The binder covers a broad patch of bacterial aspartate 1-decarboxylase, formed mostly by β-strands with a short helix at one edge. Aliphatic and aromatic side chains make up much of this surface, interspersed with a few charged ones. The binder is a nanobody, and both chains are numbered sequentially, without an antibody numbering scheme.

Target: MYRCMCRCKIKGGRVTDKNIYYEGSITLDKKILEASGILPGEMVYVLNINNGARVSTYTIEGKENSGTICLNGPSARYFEKGDEVIILAVSFVSEEELGKGWKLKITELDENNRVKKG

Starting nanobody: QVQLVESGGGLVQAGGSLRLSCAASGRLSSNADSGWFRQAPGKEREFVAAIFWFNGITYYADSVKGRFTISRDNAKNTVYLQMNSLKPEDTAVYYCAAWEVGLDDSGDVRITMYWGQGTQVTVSS

Predicted complex (target, then binder):
Amino acid sequence: MYRCMCRCKIKGGRVTDKNIYYEGSITLDKKILEASGILPGEMVYVLNINNGARVSTYTIEGKENSGTICLNGPSARYFEKGDEVIILAVSFVSEEELGKGWKLKITELDENNRVKKG
Amino acid sequence: QVQLVESGGGLVQAGGSLRLSCAASGRLSSNADSGWFRQAPGKEREFVAAIFWFNGITYYADSVKGRFTISRDNAKNTVYLQMNSLKPEDTAVYYCAAWEVGLDDSGDVRITMYWGQGTQVTVSS
Repeated sequence: MYRCMCRCKIKGGRVTDKNIYYEGSITLDKKILEASGILPGEMVYVLNINNGARVSTYTIEGKENSGTICLNGPSARYFEKGDEVIILAVSFVSEEELGKGWKLKITELDENNRVKKG
Repeated sequence: QVQLVESGGGLVQAGGSLRLSCAASGRLSSNADSGWFRQAPGKEREFVAAIFWFNGITYYADSVKGRFTISRDNAKNTVYLQMNSLKPEDTAVYYCAAWEVGLDDSGDVRITMYWGQGTQVTVSS
């Protein structure tokens, strides 16, 4: 049996920008990507706490220390600036592998989308 | 309850083609993501392909890139795997999977995954 497991979770982030006319993606501050272990180009889920919307898209690296969380393309219709979001990456893992231990990496952001120290 | 039903498996000679179908029934969200996995005898189940509902992005295992194509017909709630240039190494039980990622009423992440029962693909040399 395989399970879809959360591998990385970014919480506390707030949307800074939206751009309906670009290719579908999410632009994330480079420091957020580095801290979370999510690579540029990786597929993520973006879950809107304010309205319950959910989208999946790929990441684009944004400017380091900018605090950028920008929804590009069609996903922008489901978000407003200031909305709180959860951003996830997942893995498909066997129950045997899970029995050896599973580690979810959680990255918390402050009110300026800066990574909180652990 | 959600059910995934695969069809289209069978016996084919190397170099041939098959098209697998996976029909979803029950209360599976139209926003679910879908994929195909396979398991050869004596091996672990491995990823083959995925398609994401929101943006239609597809991913493939390296072993099948350029030969297999995943697609989705939202009106029929059906996912397809077109398998071309089949090799004996593609012999396996092929499983359809679907998963939903969302938030529960408490705002916590909830992930639900569904599996089909599998369809046998046998590629003779």

All structures and outcomes described here are computed predictions, and none has been checked by experiment. Every change is made in the nanobody, and each mutant is built from and compared with the incumbent, the best design so far.

## Mutant 1: position 52

Changing F to Y at position 52, in CDR2, is predicted to be neutral. Either ring lies against target M43 and Y45, and the added hydroxyl finds no hydrogen-bond partner on the target. The starting design remains the incumbent.

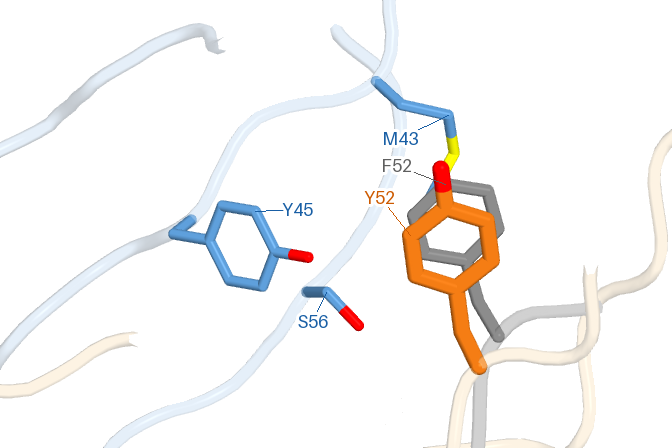
F to Y at position 52 near target M43, Y45 and S56, with the old side chain gray, the new one orange and the target blue, as in all close-ups. Here and below, any dashes link polar atoms that lie close in one sampled model; a bond that most other predictions lack is treated as absent in the text.

## Mutant 2: positions 33, 59 and 101

Together, D to E at position 33, Y to D at position 59 and V to K at position 101 are expected to hurt badly. No reliable bound arrangement emerges. In the incumbent, D33 (CDR1) hydrogen-bonds to target Y45, V101 (CDR3) rests against that same ring, and Y59 (CDR2) covers target M43. New charges may suit these partly nonpolar surroundings poorly, but no single change can be blamed.

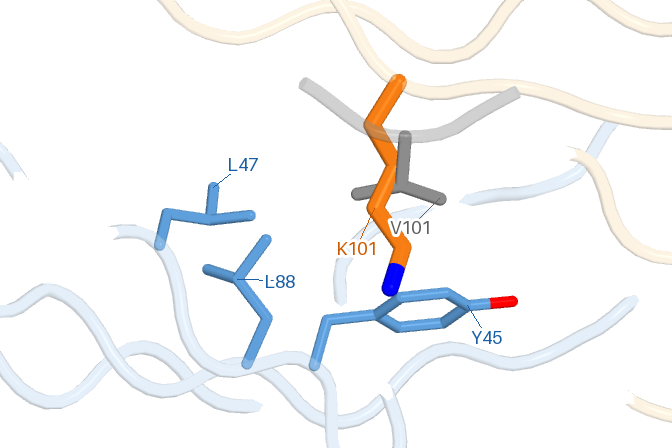
V to K at position 101, laid onto the earlier design's pose, with target Y45, L47 and L88.

## Mutant 3: positions 59, 99 and 101

The predicted effect of Y to R at position 59, W to Y at position 99 and V to L at position 101 is negative. R59 keeps target M43 and adds a hydrogen bond to the backbone of target G41. Y99, in CDR3, preserves the tryptophan's contacts with target C4, Y45 and F92, while L101 stays on target Y45 and gains a backbone hydrogen bond to target R54. These contacts do not explain the setback.

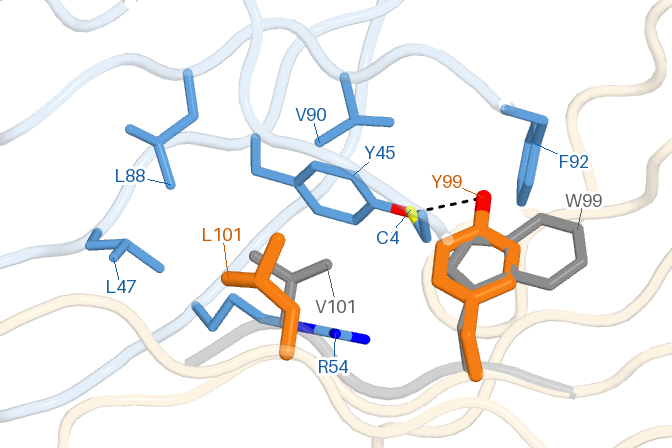
V to L at position 101 and W to Y at position 99, with target Y45, R54, V90 and F92.

## Mutant 4: positions 33, 54 and 111

Combining D to N at position 33, F to E at position 54 and I to L at position 111 is predicted to be severely damaging. The mutant has no dependable placement on the target. Originally, F54 of CDR2 nestles among target V55, P74, S75 and Y78, and I111 of CDR3 meets target C4 and C6. A carboxylate in the phenylalanine's place is a plausible liability, though the other changes could contribute.

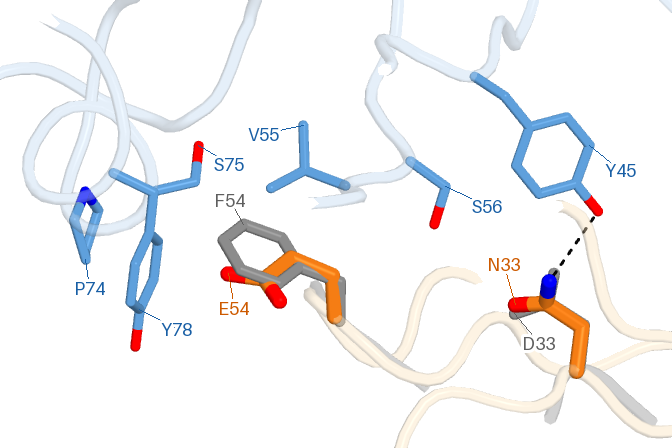
F to E at position 54 and D to N at position 33, with target Y45, V55, P74 and Y78.

## Mutant 5: positions 33, 54 and 59

With D to N at position 33, F to L at position 54 and Y to F at position 59, the nanobody is expected to be a much weaker binder. Again its placement is uncertain. Mild as they look, these changes remove a charge beside target Y45, a ring beside target P74 and a hydroxyl near target M43. Their separate costs are unknown.

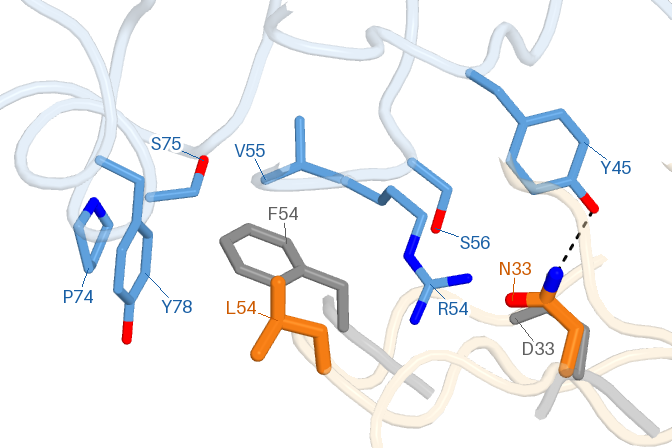
F to L at position 54 and D to N at position 33, with target Y45, V55, P74 and Y78.

## Mutant 6: positions 52, 107 and 113

The combination of F to Y at position 52, G to H at position 107 and M to L at position 113 is predicted to be beneficial. In CDR3, H107 reaches target I49, whereas glycine only grazed target I86. L113 retains methionine's contacts with target R3, C4 and F92, although the binder's W99 loses touch with target C4. Since Y52 alone made no difference, the gain probably comes from one or both CDR3 changes. This mutant becomes the incumbent.

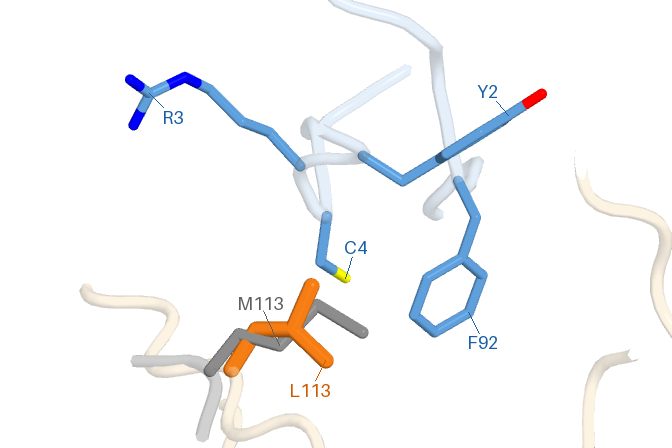
M to L at position 113, with target Y2, R3, C4 and F92.

## Mutant 7: position 113

A strongly deleterious effect is predicted for L to W at position 113. Leucine fits against target R3, C4 and F92, but with tryptophan no credible complex is found. The site accepts methionine and leucine, so the broad, rigid indole is probably too large.

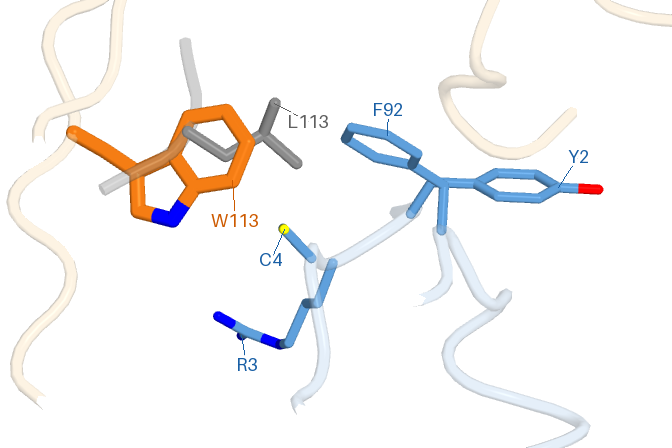
L to W at position 113, with target Y2, R3, C4 and F92.

## Mutant 8: positions 52, 57 and 103

Y to W at position 52, I to V at position 57 and L to F at position 103 are jointly expected to hurt a great deal. W52 adds target S56 to its neighbours, and F103 in CDR3 keeps target L47 while trading I86 for N48, I49 and G52. In CDR2, the shorter V57 lets go of target M43 and Y58. That loss may matter, or the larger rings may strain the fit.

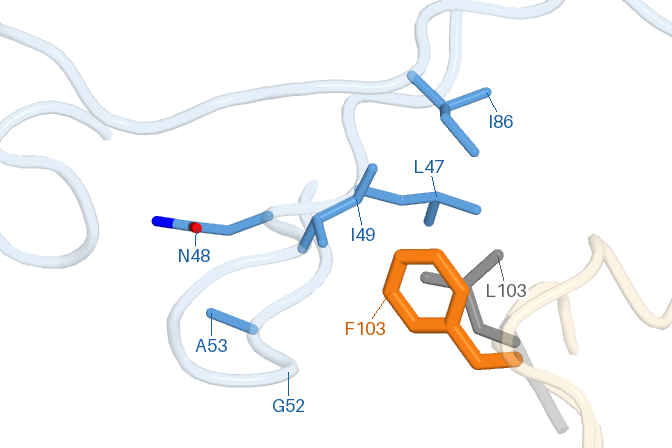
L to F at position 103, with target L47, N48, I49, G52 and I86.

## Mutant 9: position 100

Changing E to Y at position 100, in CDR3, is expected to help. Glutamate has no lasting contact with the target, whereas tyrosine lies against target R54. An aromatic face can pair well with an arginine, which may account for the gain. Y100 is carried into the new incumbent.

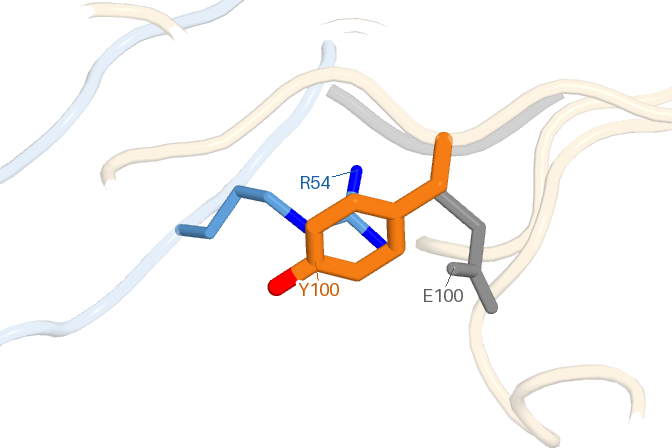
E to Y at position 100, with target R54.

## Mutant 10: position 103

L to K at position 103 gives what is expected to be a weaker binder. Leucine sits against target L47, while lysine merely brushes target L47, N48, I49 and G52. These uncharged neighbours offer little apparent compensation for the lost hydrophobic contact.

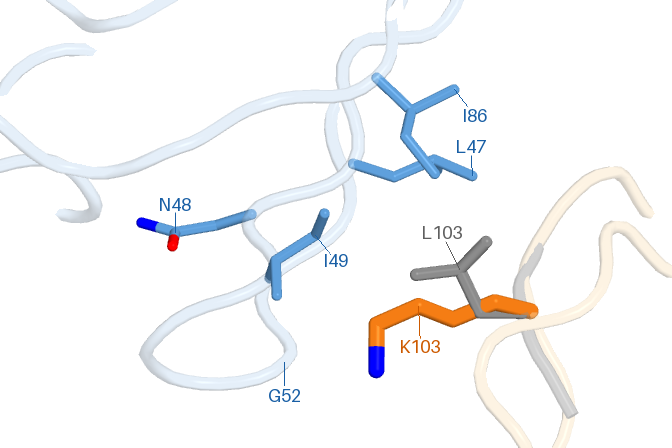
L to K at position 103, with target L47, N48, I49 and G52.

## Mutant 11: position 54

For F to Q at position 54, the predicted effect is negative. Glutamine retains target V55 and S75 but loses P74 and Y78. The proline and tyrosine rings of this helix seem better matched by a nonpolar ring than by a flexible amide.

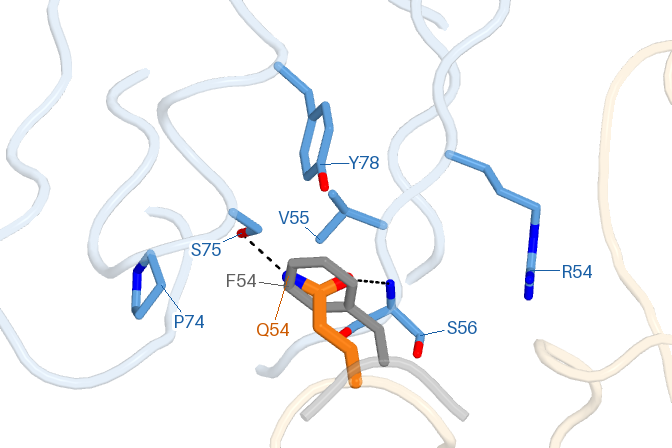
F to Q at position 54, with target V55, P74, S75 and Y78.

## Mutant 12: position 100

Changing Y to G at position 100 is expected to hurt. With the ring gone, only a faint contact with target R54 survives. This supports the idea that tyrosine contributes something of its own, beyond removing the original glutamate.

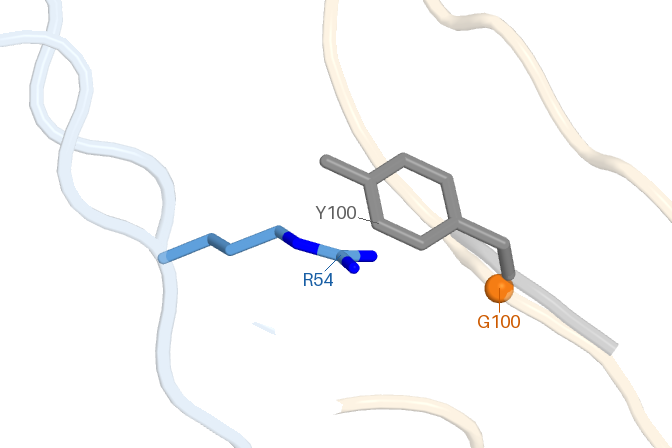
Y to G at position 100, with target R54.

## Mutant 13: position 101

V to L at position 101, this time alone, is predicted to be highly damaging. Both residues touch target Y45 and form a backbone hydrogen bond to target R54, but leucine loses the contact that valine now has with target V90. The compact, β-branched shape may matter here, although this small difference hardly explains so large a penalty.

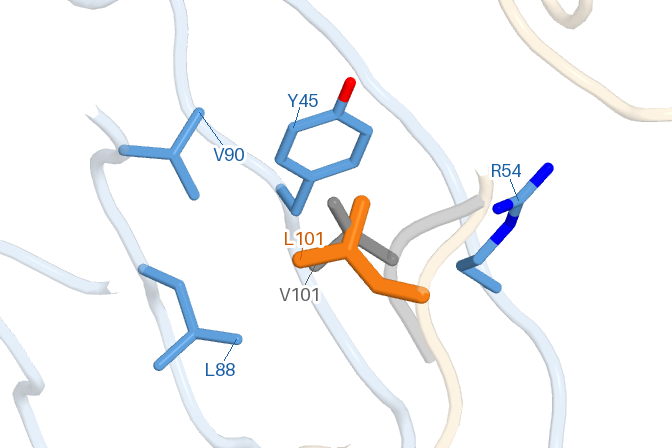
V to L at position 101, with target Y45, R54, L88 and V90.

## Mutant 14: position 54

F to Y at position 54 is predicted to be deleterious. Tyrosine keeps target V55, S75 and Y78 and even hydrogen-bonds to the S75 backbone, but it loses target P74, as glutamine did. Accommodating the hydroxyl may shift the ring away from its best position.

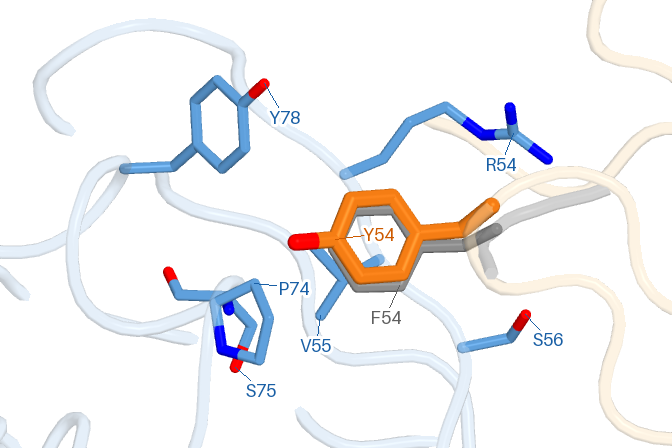
F to Y at position 54, with target V55, P74, S75 and Y78.

## Mutant 15: position 102

The change from G to I at position 102, in CDR3, is expected to hurt. Glycine skims target L47 and R54, and isoleucine only skims L47. Nearby, the binder's V101 gains target L88 and its L103 and H107 gain target I49, but Y100 parts from target R54. Glycine may permit a loop shape that keeps the tyrosine in place.

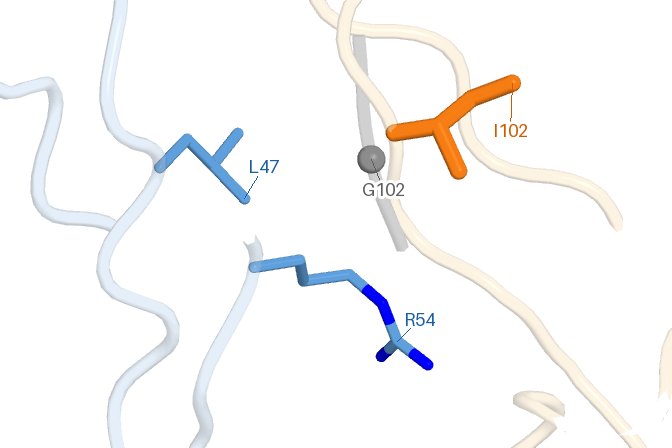
G to I at position 102, with target L47 and R54.

## Mutant 16: position 52

With Y to Q at position 52, the design is expected to be a weaker binder. Glutamine keeps target M43 and hydrogen-bonds to target S56, but gives up target Y45, and the binder's I57 slips off M43. The new polar bond apparently cannot replace the packing that a ring supports.

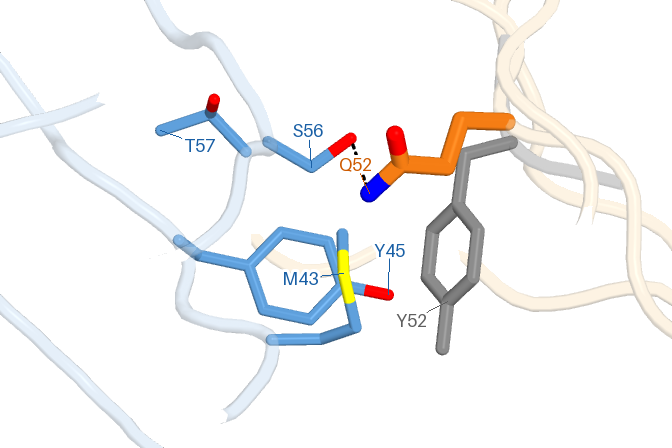
Y to Q at position 52, with target M43, Y45 and S56.

## Mutant 17: position 109

V to P at position 109, in CDR3, is predicted to be advantageous. Proline keeps target L88 and exchanges target K9 for C6. K9 now forms a salt bridge with the binder's D108 and a hydrogen bond with the backbone of its H107, which also touches target I49. Proline's constrained backbone may set the loop up for these interactions. This mutant takes over as incumbent.

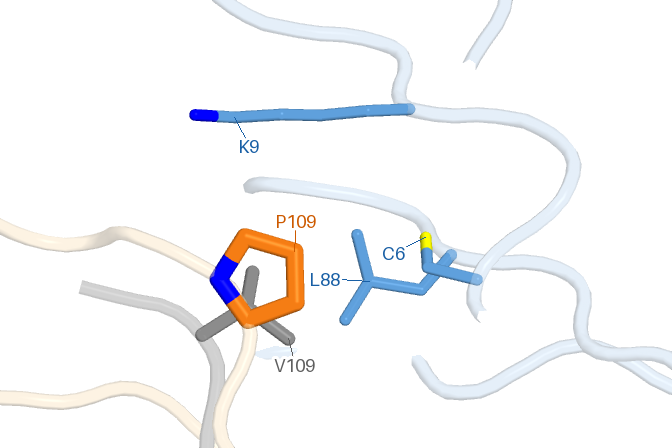
V to P at position 109, with target C6, K9 and L88.

## Mutant 18: position 53

W to D at position 53, in CDR2, is predicted to be tolerated, with no real gain or loss. Tryptophan leans on target R54, while aspartate makes no persistent target contact. The tryptophan's contact thus appears dispensable, and the incumbent stands.

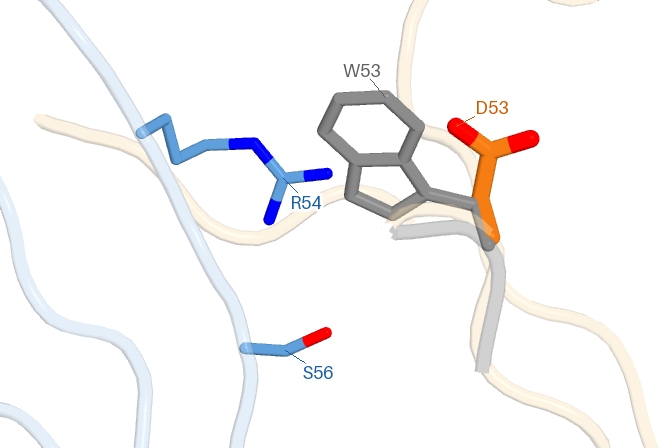
W to D at position 53, with target R54 and S56.

## What the target asks of a binder

The best design is mutant 17, which carries Y52, Y100, H107, P109 and L113. It has a confidently modelled interface and is expected to be a much stronger binder than the starting nanobody.

Final nanobody: QVQLVESGGGLVQAGGSLRLSCAASGRLSSNADSGWFRQAPGKEREFVAAIYWFNGITYYADSVKGRFTISRDNAKNTVYLQMNSLKPEDTAVYYCAAWYVGLDDSHDPRITLYWGQGTQVTVSS

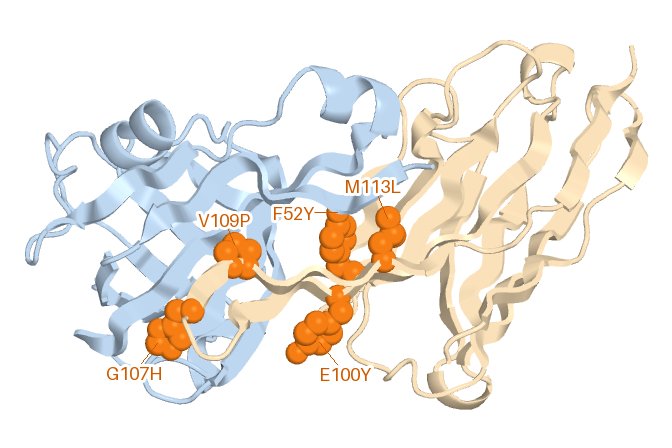
The final complex, with the target pale blue, the binder pale orange and the side chains that differ from the start as orange spheres.

In CDR2, the predictions favor phenylalanine at position 54 against the target's helix, and phenylalanine or tyrosine at 52 beside target M43. In CDR3, they favor tyrosine at 100 against target R54, valine at 101 by target Y45 and V90, glycine at 102 and leucine at 103 on target L47. Further along, they favor proline at 109, with D108 facing target K9, and a moderate aliphatic side chain at 113 against target C4 and F92. H107 is retained, though its own contribution is unresolved.

The binder's D33 and W99 hydrogen-bond to target Y45, its I57 and Y59 cover target M43, and its I111 meets target C4 and C6, but none is changed alone. Framework residues F37, R45 and W115, never varied, engage target F92 and Y2.

The predictions argue against extra bulk at positions 101, 102 and 113, glutamine at 52 or 54, tyrosine at 54 and lysine at 103. On this surface, they favor close nonpolar fit over a hydrogen bond gained at its expense.